# Reshaping a nanobody's loops against a GIY-YIG nuclease

The target is a bacterial GIY-YIG nuclease family protein, or possibly one domain of it. Its binding site combines hydrophobic strand and helix surfaces with a positively charged lysine.

Target sequence: MEEIDNLFKSSKFLEGNCSGIYFLFDGNELVYIGKGWNCLLRIAEHTRKDSDKKFTSWNYISINDINEYNRIEKELIKKHNPKYNKTHNNQKDTIQ

Starting nanobody: QVQLQESGGGLVQAGGSLRLSCAVSGSKVDDLNVDWYRQAPGKQRELVASLNFVGIPSYADSVKGRFTITRDNAKNTVYLQMNSLKPEDTAVYYCHAYDGLPPPGQRPEHYWGQGTQVTVSS

The predicted pose of the binder on its target:
């Protein structure tokens, strides 16, 4: 039972807000900007073999308010015009 | 080359207000995370306020509700509006910036202003 107690004490809480804006990079190039209530889930979906986005790294910024990250994502896409936001993407990636 | 130039410091009575400016050259201000730090004599430099490159502010607990960080992209300038000033706010205030979207795995270059003195008399 001491091993289970130690695991419990060292375990990580499933918390930390990951809603907001995420960014995909191919090398040094910003290639996609997306949003979601769970940016980590959204990024993981882009790693699927059937994804049409090639990227090597990612990051995200937590933004709690959905109206804020919806607005900011549009502004960032307009400002940076990443290639995967303009060539094929008529729909935003959305997960309920 | 990114350069930061602070202004707006001075002497003010307790309870008064002051607005600091950080003019940015060599980059667009909305490409940067911009912070205000302060350092009183004999104290460690401390973070006061931040505005990340997407425009979301954060504040040290000691200044929440009294200080407001904003930016004006047309003037390429970040402001720190300081209200309800207290003698303990007396310090040199520094503007600090670094790239908002640096290449992953690379440390962003950090830029500092020269500092501007704020003195709050009781």
């Amino acid at each position: 039972m001491e091993e289970i107690d130690n695991l419990f004490k060292s375990s990580k809480f499933l918390e930390g807000n990951c809603s907001g804006i995420y960014f995909l990079f191919d090398g040094n190039e910003l290639v996609y900007i997306g949003k979601g209530w769970n940016c980590l889930l959204r990024i993981a979906e882009h790693t699927r073999k059937d994804s049409d986005k090639k990227f090597t790294s990612w990051n995200y910024i937590s933004i709690n308010d959905i109206n804020e990250y919806n607005r900011i994502e549009k502004e960032l896409i307009k400002k940076h015009n990443p290639k995967y936001n303009k060539t094929h993407n008529n729909q935003k990636d959305t997960i309920q | 080359q990114v350069q930061l130039q602070e202004s707006g410091g001075g002497l003010v009575q307790a309870g008064g207000s002051l607005r600091l400016s950080c003019a940015v050259s060599g980059s667009k201000v909305d490409d940067l995370n911009v912070d205000w730090y302060r350092q009183a004599p004999g104290k460690q430099r401390e973070l006061v306020a931040s505005l990340n490159f997407v425009g979301i502010p954060s504040y040290a607990d000691s200044v929440k509700g009294r200080f407001t960080i904003t930016r004006d992209n047309a003037k390429n300038t970040v402001y720190l509006q300081m209200n309800s000033l207290k003698p303990e706010d007396t310090a040199v205030y520094y503007c600090h910036a670094y790239d908002g979207l640096p290449p992953p795995g690379q440390r962003p270059e950090h830029y500092w202003g020269q500092g501007t003195q704020v003195t709050v008399s009781s």

Numbering runs sequentially along each chain, without an antibody scheme. Every structure here is a prediction, and the verdicts on binding are computed from those models rather than measured.

Initially, Asp30 and Asp31 in the nanobody's CDR1 form salt bridges with target Lys79. In CDR2, Phe53, Val54 and Ile56 cover a patch made of target Phe23, Ile61, Ile63, Ile72 and Leu76. CDR3 contributes Leu101, Pro103 and Pro104. All replacements are in the nanobody, and each trial modifies the parent sequence, meaning the best design so far.

## Trial 1

Asp31 to Val, Ile56 to Tyr, Pro103 to Ser and Pro104 to Leu together rank worse than the parent sequence. In the parent, Pro103 rests on target Asn28, and Pro104 on target Phe25 and Ser57. The variant has no reliable placement, so its contacts cannot be read, though valine necessarily gives up the salt bridge.

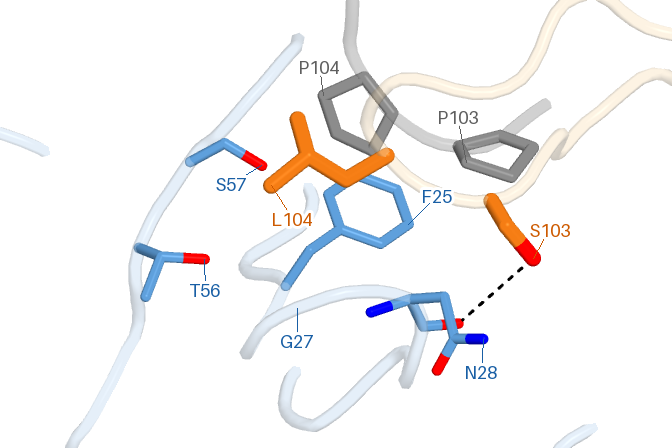
Pro104 to Leu and Pro103 to Ser near target Phe25, Asn28 and Ser57, with old side chains gray, new ones orange and target residues blue. Dashes in these pictures mark polar contacts in a single prediction; the text goes by what most predictions agree on, which may be fewer bonds.

## Trial 2

With Asp30 to Lys, Phe53 to Trp, Ile56 to Leu and Pro104 to Gln, computed binding goes down. Asp30 holds target Lys79 by both a salt bridge and a backbone hydrogen bond. Reversing its charge could introduce repulsion, but the model is too uncertain to show it.

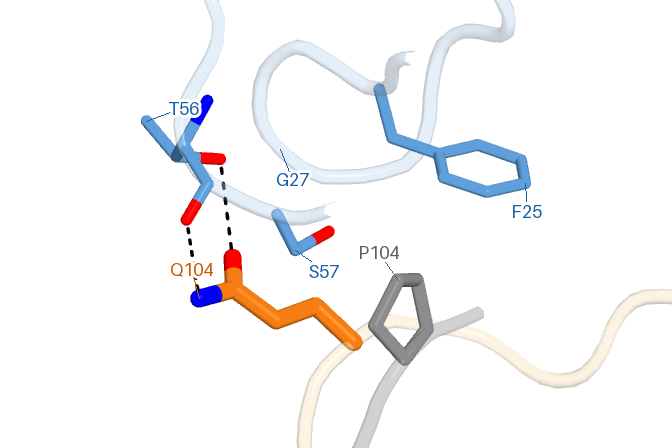
Pro104 to Gln beside target Phe25, Gly27 and Ser57.

## Trial 3

Asp31 to Arg, Phe53 to Val, Ile56 to Leu and Leu101 to Phe are disfavored by the calculation. No dependable complex emerges. Arginine puts positive charge where target Lys79 had an acidic partner, and valine may be too short to cover target Phe23 and Ile61 as Phe53 does.

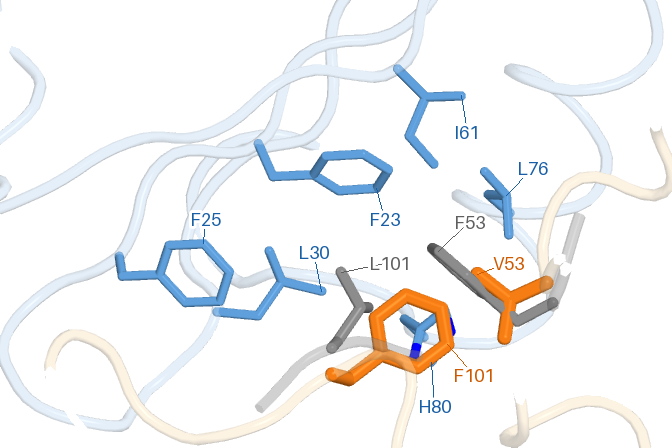
Overlay of Leu101 to Phe and Phe53 to Val near target Phe23, Leu30 and Ile61.

## Trial 4

The combination of Asn52 to Lys, Phe53 to Val, Leu101 to Phe and Pro103 to Leu ranks worse. Asn52, in CDR2, only grazes target Ile61 in the parent. The docking becomes uncertain even with the CDR1 aspartates intact, so their charge alone does not secure it.

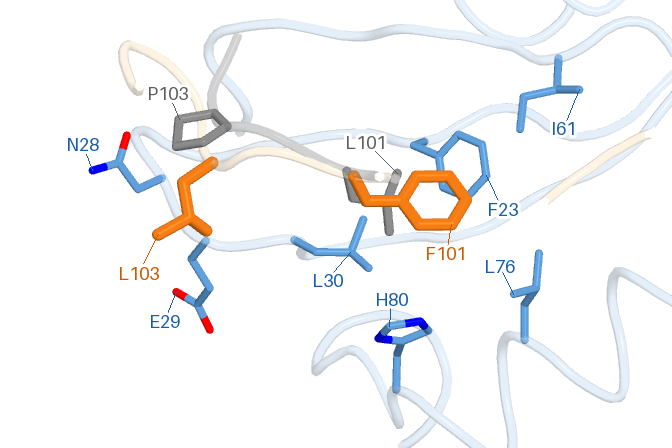
Overlay of Leu101 to Phe and Pro103 to Leu near target Phe23, Asn28 and Leu30.

## Trial 5

Asp30 to Tyr with Phe53 to Tyr is predicted to diminish binding. One replacement removes a charge facing target Lys79, and the other brings a hydroxyl to the hydrophobic patch. Either could explain why the model cannot settle.

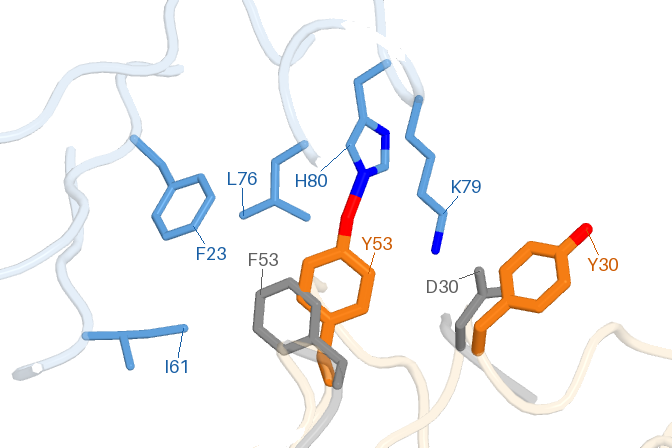
Phe53 to Tyr and Asp30 to Tyr near target Phe23, Ile61 and Lys79.

## Trial 6

After Asp31 to Phe, Asn52 to Ser, Val54 to Ala and Pro104 to Thr, computed binding falls. Val54 sits among target Ile61, Ile72 and Leu76, where alanine would probably leave a gap. The variant's orientation is too doubtful to confirm this.

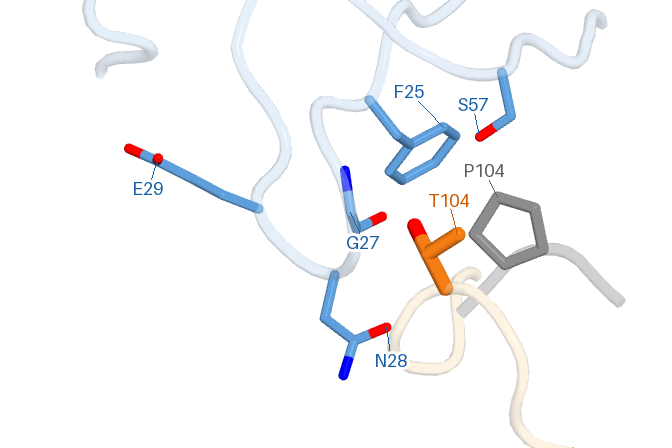
Overlay of Pro104 to Thr beside target Phe25, Asn28 and Ser57.

## Trial 7

Asn52 to Gln, Phe53 to Trp, Ile56 to Phe and Leu101 to Met give a design that ranks worse. Ile56 lies against target Ile63 and Ile72 in the parent. Enlarging it along with its CDR2 neighbors may crowd the patch, although no trustworthy arrangement is available to check.

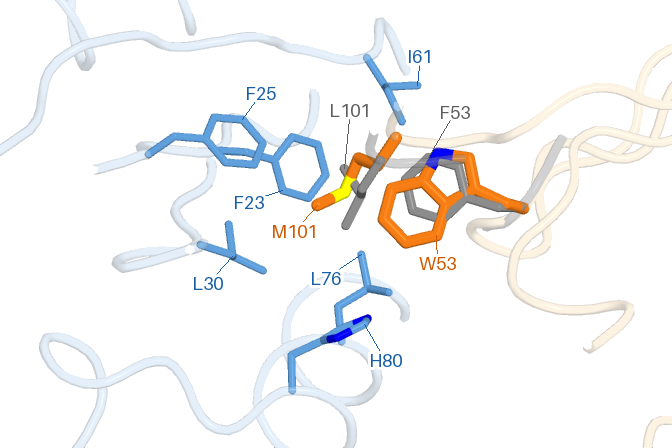
Phe53 to Trp and Leu101 to Met near target Phe23, Phe25 and Ile61.

## Trial 8

Taken together, Asp31 to Leu, Phe53 to Ile, Pro103 to Met and Pro104 to Ile are disfavored by the calculation. The new residues are all hydrophobic, yet the nanobody finds no clear seat. They may not compensate for the salt bridge, aromatic ring and proline rigidity they remove.

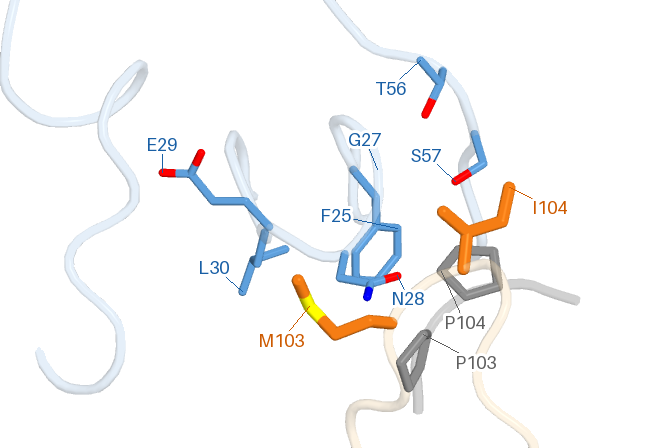
Overlay of Pro104 to Ile and Pro103 to Met near target Phe25, Asn28 and Ser57.

## Trial 9

Asp31 to Leu, Val54 to Ile, Leu101 to Tyr and Pro103 to Met lower computed binding. Leu101 leans on target Phe23, and tyrosine would put a larger, more polar group there. With the complex unresolved, that effect cannot be separated from the others.

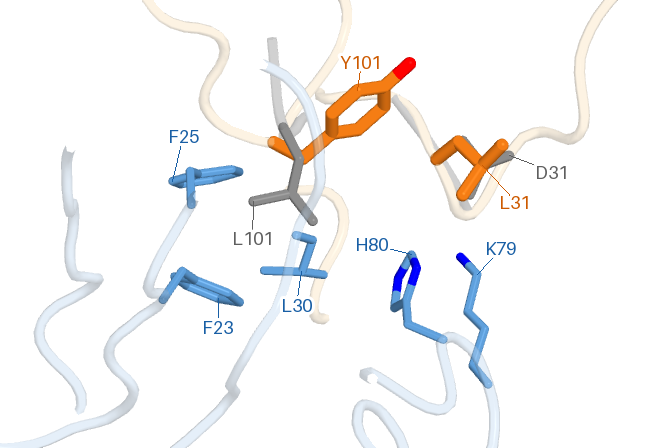
Overlay of Leu101 to Tyr and Asp31 to Leu near target Phe23, Lys79 and His80.

## Trial 10

A variant carrying Asp31 to Leu, Phe53 to Leu, Leu101 to Tyr and Pro103 to Ser ranks worse. Both nanobody side chains that touch target Phe23 change while a salt bridge disappears. The position of the nanobody is again uncertain.

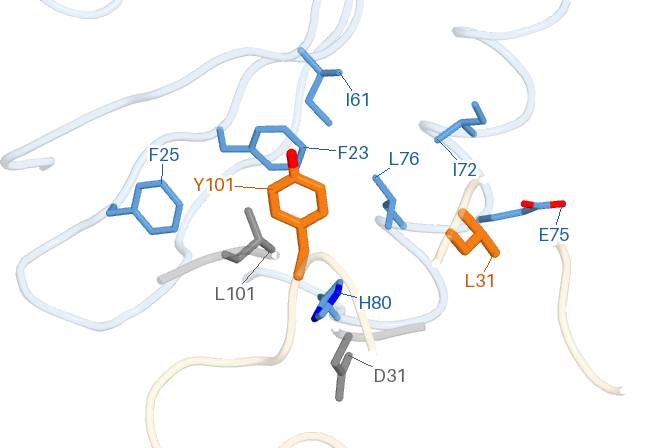
Leu101 to Tyr and Asp31 to Leu with target Phe23, Leu76 and His80.

## Trial 11

Phe53 to Ile and Ile56 to Thr are predicted to diminish binding. Both shrink CDR2 side chains on the hydrophobic patch, and threonine adds polarity near target Ile63 and Ile72. This loop alone is enough to unsettle the model, plausibly through poorer coverage of the patch.

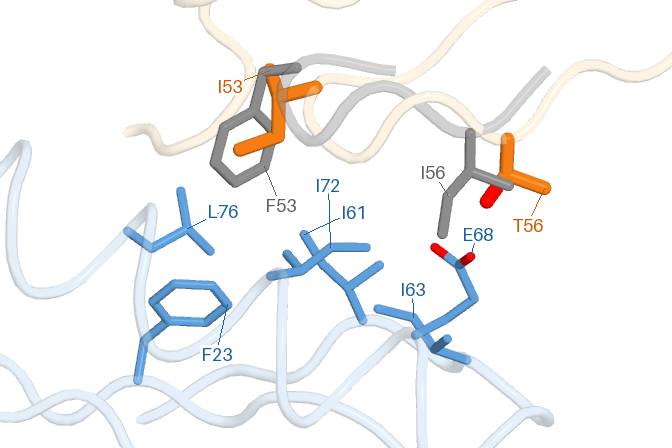
Phe53 to Ile and Ile56 to Thr near target Phe23, Ile61, Ile63 and Ile72.

## Trial 12

With Leu101 to Gly and Pro104 to Ser, computed binding goes down. The pair strips away CDR3 surface that meets target Phe23, Phe25 and Ser57, and probably loosens the loop. No convincing docking remains.

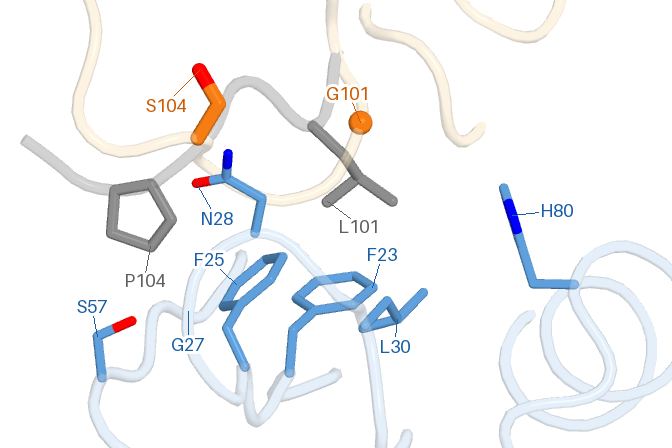
Overlay of Pro104 to Ser and Leu101 to Gly near target Phe23, Phe25 and Ser57.

## Trial 13

Asp31 to Gly plus Leu101 to Ala ranks worse. These truncations remove the carboxylate paired with target Lys79 and most of the side chain touching target Phe23. The resulting model is unreliable and cannot say which loss matters more.

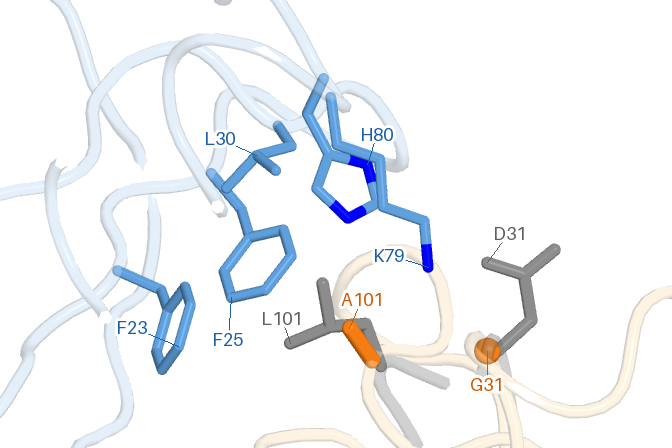
Overlay of Leu101 to Ala and Asp31 to Gly near target Phe23 and Lys79.

## Trial 14

Asp30 to Tyr, Asp31 to Trp, Ile56 to His and Gln106 to Asn are disfavored by the calculation. Gln106, in CDR3, merely brushes target Asn28 in the parent. Leaving target Lys79 without either aspartate seems a likelier cost, though the variant cannot be placed with confidence.

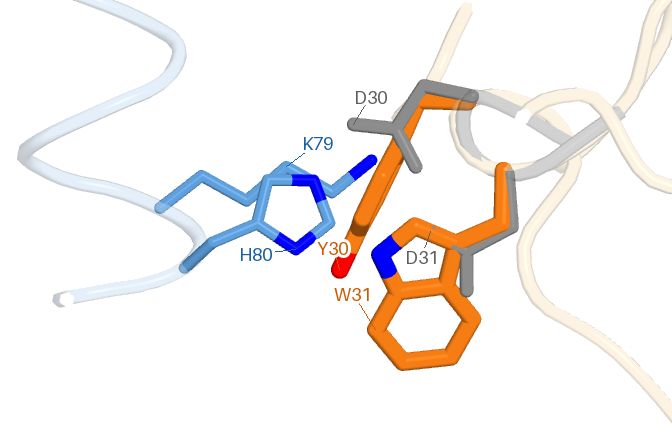
Overlay of Asp31 to Trp and Asp30 to Tyr beside target Lys79 and His80.

## Trial 15

Pro102 to Val and Pro104 to Arg, both in CDR3, rank far better and give the new parent sequence. Pro102 had no stable contact, whereas Val102 makes a backbone hydrogen bond to target Asn59. Residue 104 leaves target Phe25 and Ser57 to lie along Trp58 and Asn59, pairing its main chain with that of Trp58. Nearby, Pro103 now rests on target Phe25, Leu101 reaches target His80, and Gln106 hydrogen-bonds to target Asn28.

Proline restricts the backbone and lacks an amide hydrogen, so replacing these prolines may let the loop fit against the target strand. Earlier variants that replaced Pro104 but kept Pro102 all ranked worse. They carried other changes, however, and neither replacement here is tested alone.

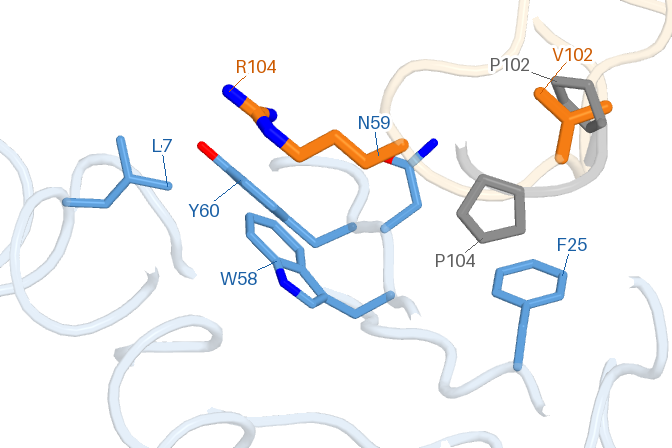
Overlay of Pro104 to Arg and Pro102 to Val near target Phe25, Trp58 and Asn59.

## Trial 16

Asp31 to Glu with Leu101 to Trp is predicted to diminish binding. Glutamate keeps the salt bridge to target Lys79. Tryptophan retains leucine's contacts with target Phe23, Phe25 and His80, adding Leu30 and Leu76, while Pro103 gains target Ser57. However, Asp30 loses its backbone hydrogen bond to target Lys79, and Gln106 its bond to target Asn28. The larger side chains may shift the loops enough to outweigh the extra packing.

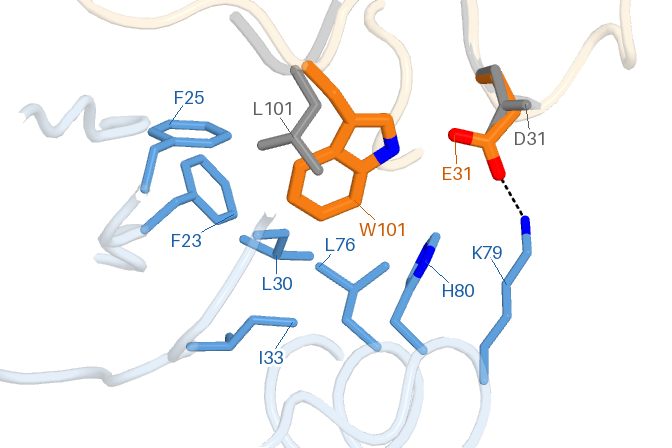
Overlay of Leu101 to Trp and Asp31 to Glu near target Phe23, Leu30, Lys79 and His80.

## Trial 17

Asn52 to Asp, Ile56 to Phe, Val102 to Ala and Arg104 to His rank far worse. The well-defined complex is lost, although alanine and histidine could in principle make the same backbone bonds to target Asn59 and Trp58. Their side chains may support the loop less well, or the new charge and bulk near target Ile61 and Ile63 may be responsible. Avoiding proline at 102 and 104 is evidently no guarantee.

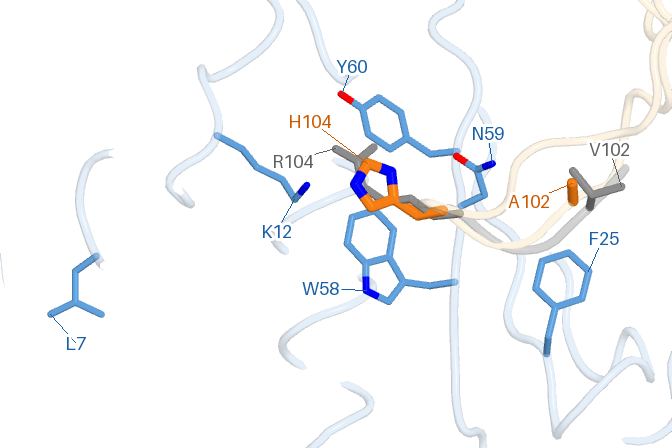
Arg104 to His and Val102 to Ala near target Trp58, Asn59 and Tyr60.

## Trial 18

Lys28 to Arg in CDR1, with Asp99 to Ile, Arg104 to Tyr and Glu109 to Pro in CDR3, is predicted to boost binding, and all four are carried forward. Tyr104 preserves arginine's main-chain bond to target Trp58 and its packing on Trp58 and Asn59, a surface that may suit a flat ring. Positions 99 and 109 make no consistent target contact before or after. Arg28 brings positive charge near target Lys79, where Lys28 had no lasting contact, which should be unhelpful. The contacts therefore do not explain the gain.

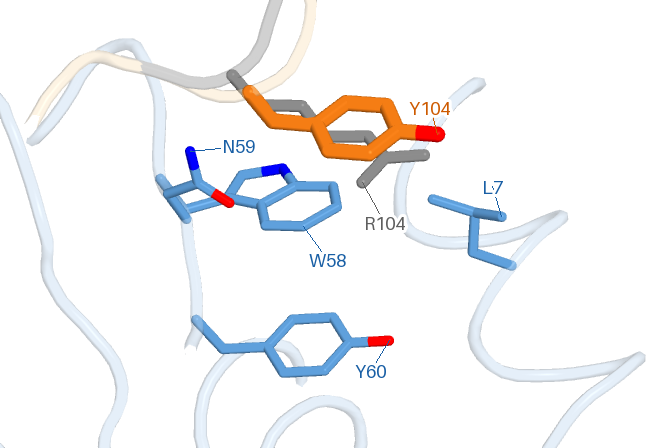
Arg104 to Tyr beside target Leu7, Trp58 and Asn59.

## Trial 19

Arg28 to Glu, Asp30 to Trp, Ile56 to Arg and Leu101 to Ile leave computed binding about the same, so the parent sequence stays. Glu28 turns a like-charge approach into a salt bridge with target Lys79, while Trp30 trades aspartate's polar bonds for packing on that lysine. Arg56 exchanges contact with target Ile63 for a hydrogen bond to the backbone of target Ser62. Ile101 keeps leucine's contacts and adds target Leu30. Val54 gains target Ile61 and Ile63 but loses Leu76, and Asn52 leaves target Ile61. Gains and losses appear to cancel.

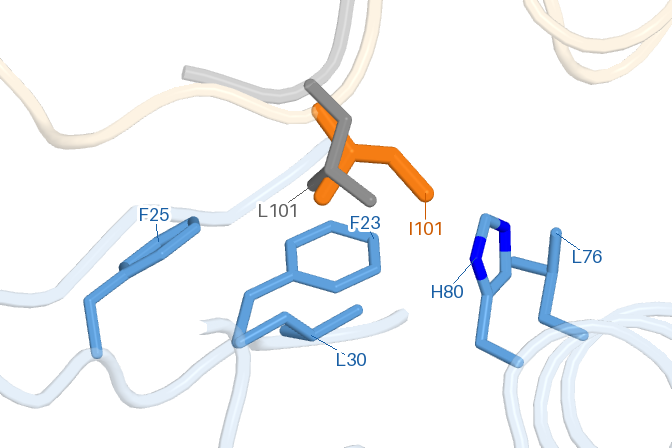
Leu101 to Ile among target Phe23, Phe25, Leu30 and His80.

## The overall best design

The design from trial 18 ranks far better than the start, with a moderately confident predicted interface. It carries Lys28 to Arg, Asp99 to Ile, Pro102 to Val, Pro104 to Tyr and Glu109 to Pro.

Final nanobody: QVQLQESGGGLVQAGGSLRLSCAVSGSRVDDLNVDWYRQAPGKQRELVASLNFVGIPSYADSVKGRFTITRDNAKNTVYLQMNSLKPEDTAVYYCHAYIGLVPYGQRPPHYWGQGTQVTVSS

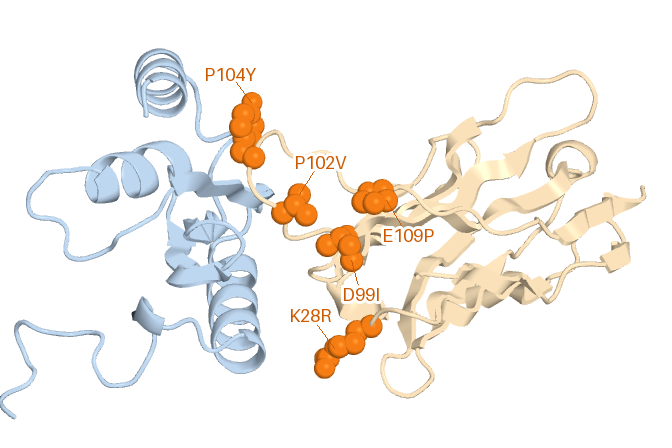
The final complex, with the target pale blue, the nanobody pale orange and side chains that differ from the start as orange spheres.

## What this target wants

The predictions favor a CDR3 whose backbone hydrogen-bonds to the target strand at Trp58 and Asn59, with valine at nanobody position 102 and tyrosine or arginine at 104. Alongside, Pro103 covers target Phe25, and a medium-sized aliphatic residue at 101, leucine or perhaps isoleucine, meets target Phe23, Phe25 and His80.

They also favor keeping Phe53 and Val54 on the hydrophobic patch, with Ile56 a reasonable but apparently replaceable neighbor. Target Lys79 is best met by acidic CDR1 residues, Asp31 with Asp30 or possibly Glu28.

The calculation disfavors designs that keep prolines at both 102 and 104, replace Phe53, remove the acid at 31, or make 101 tiny or aromatic. Every replacement was tested in combination, so these preferences for individual positions remain inferences.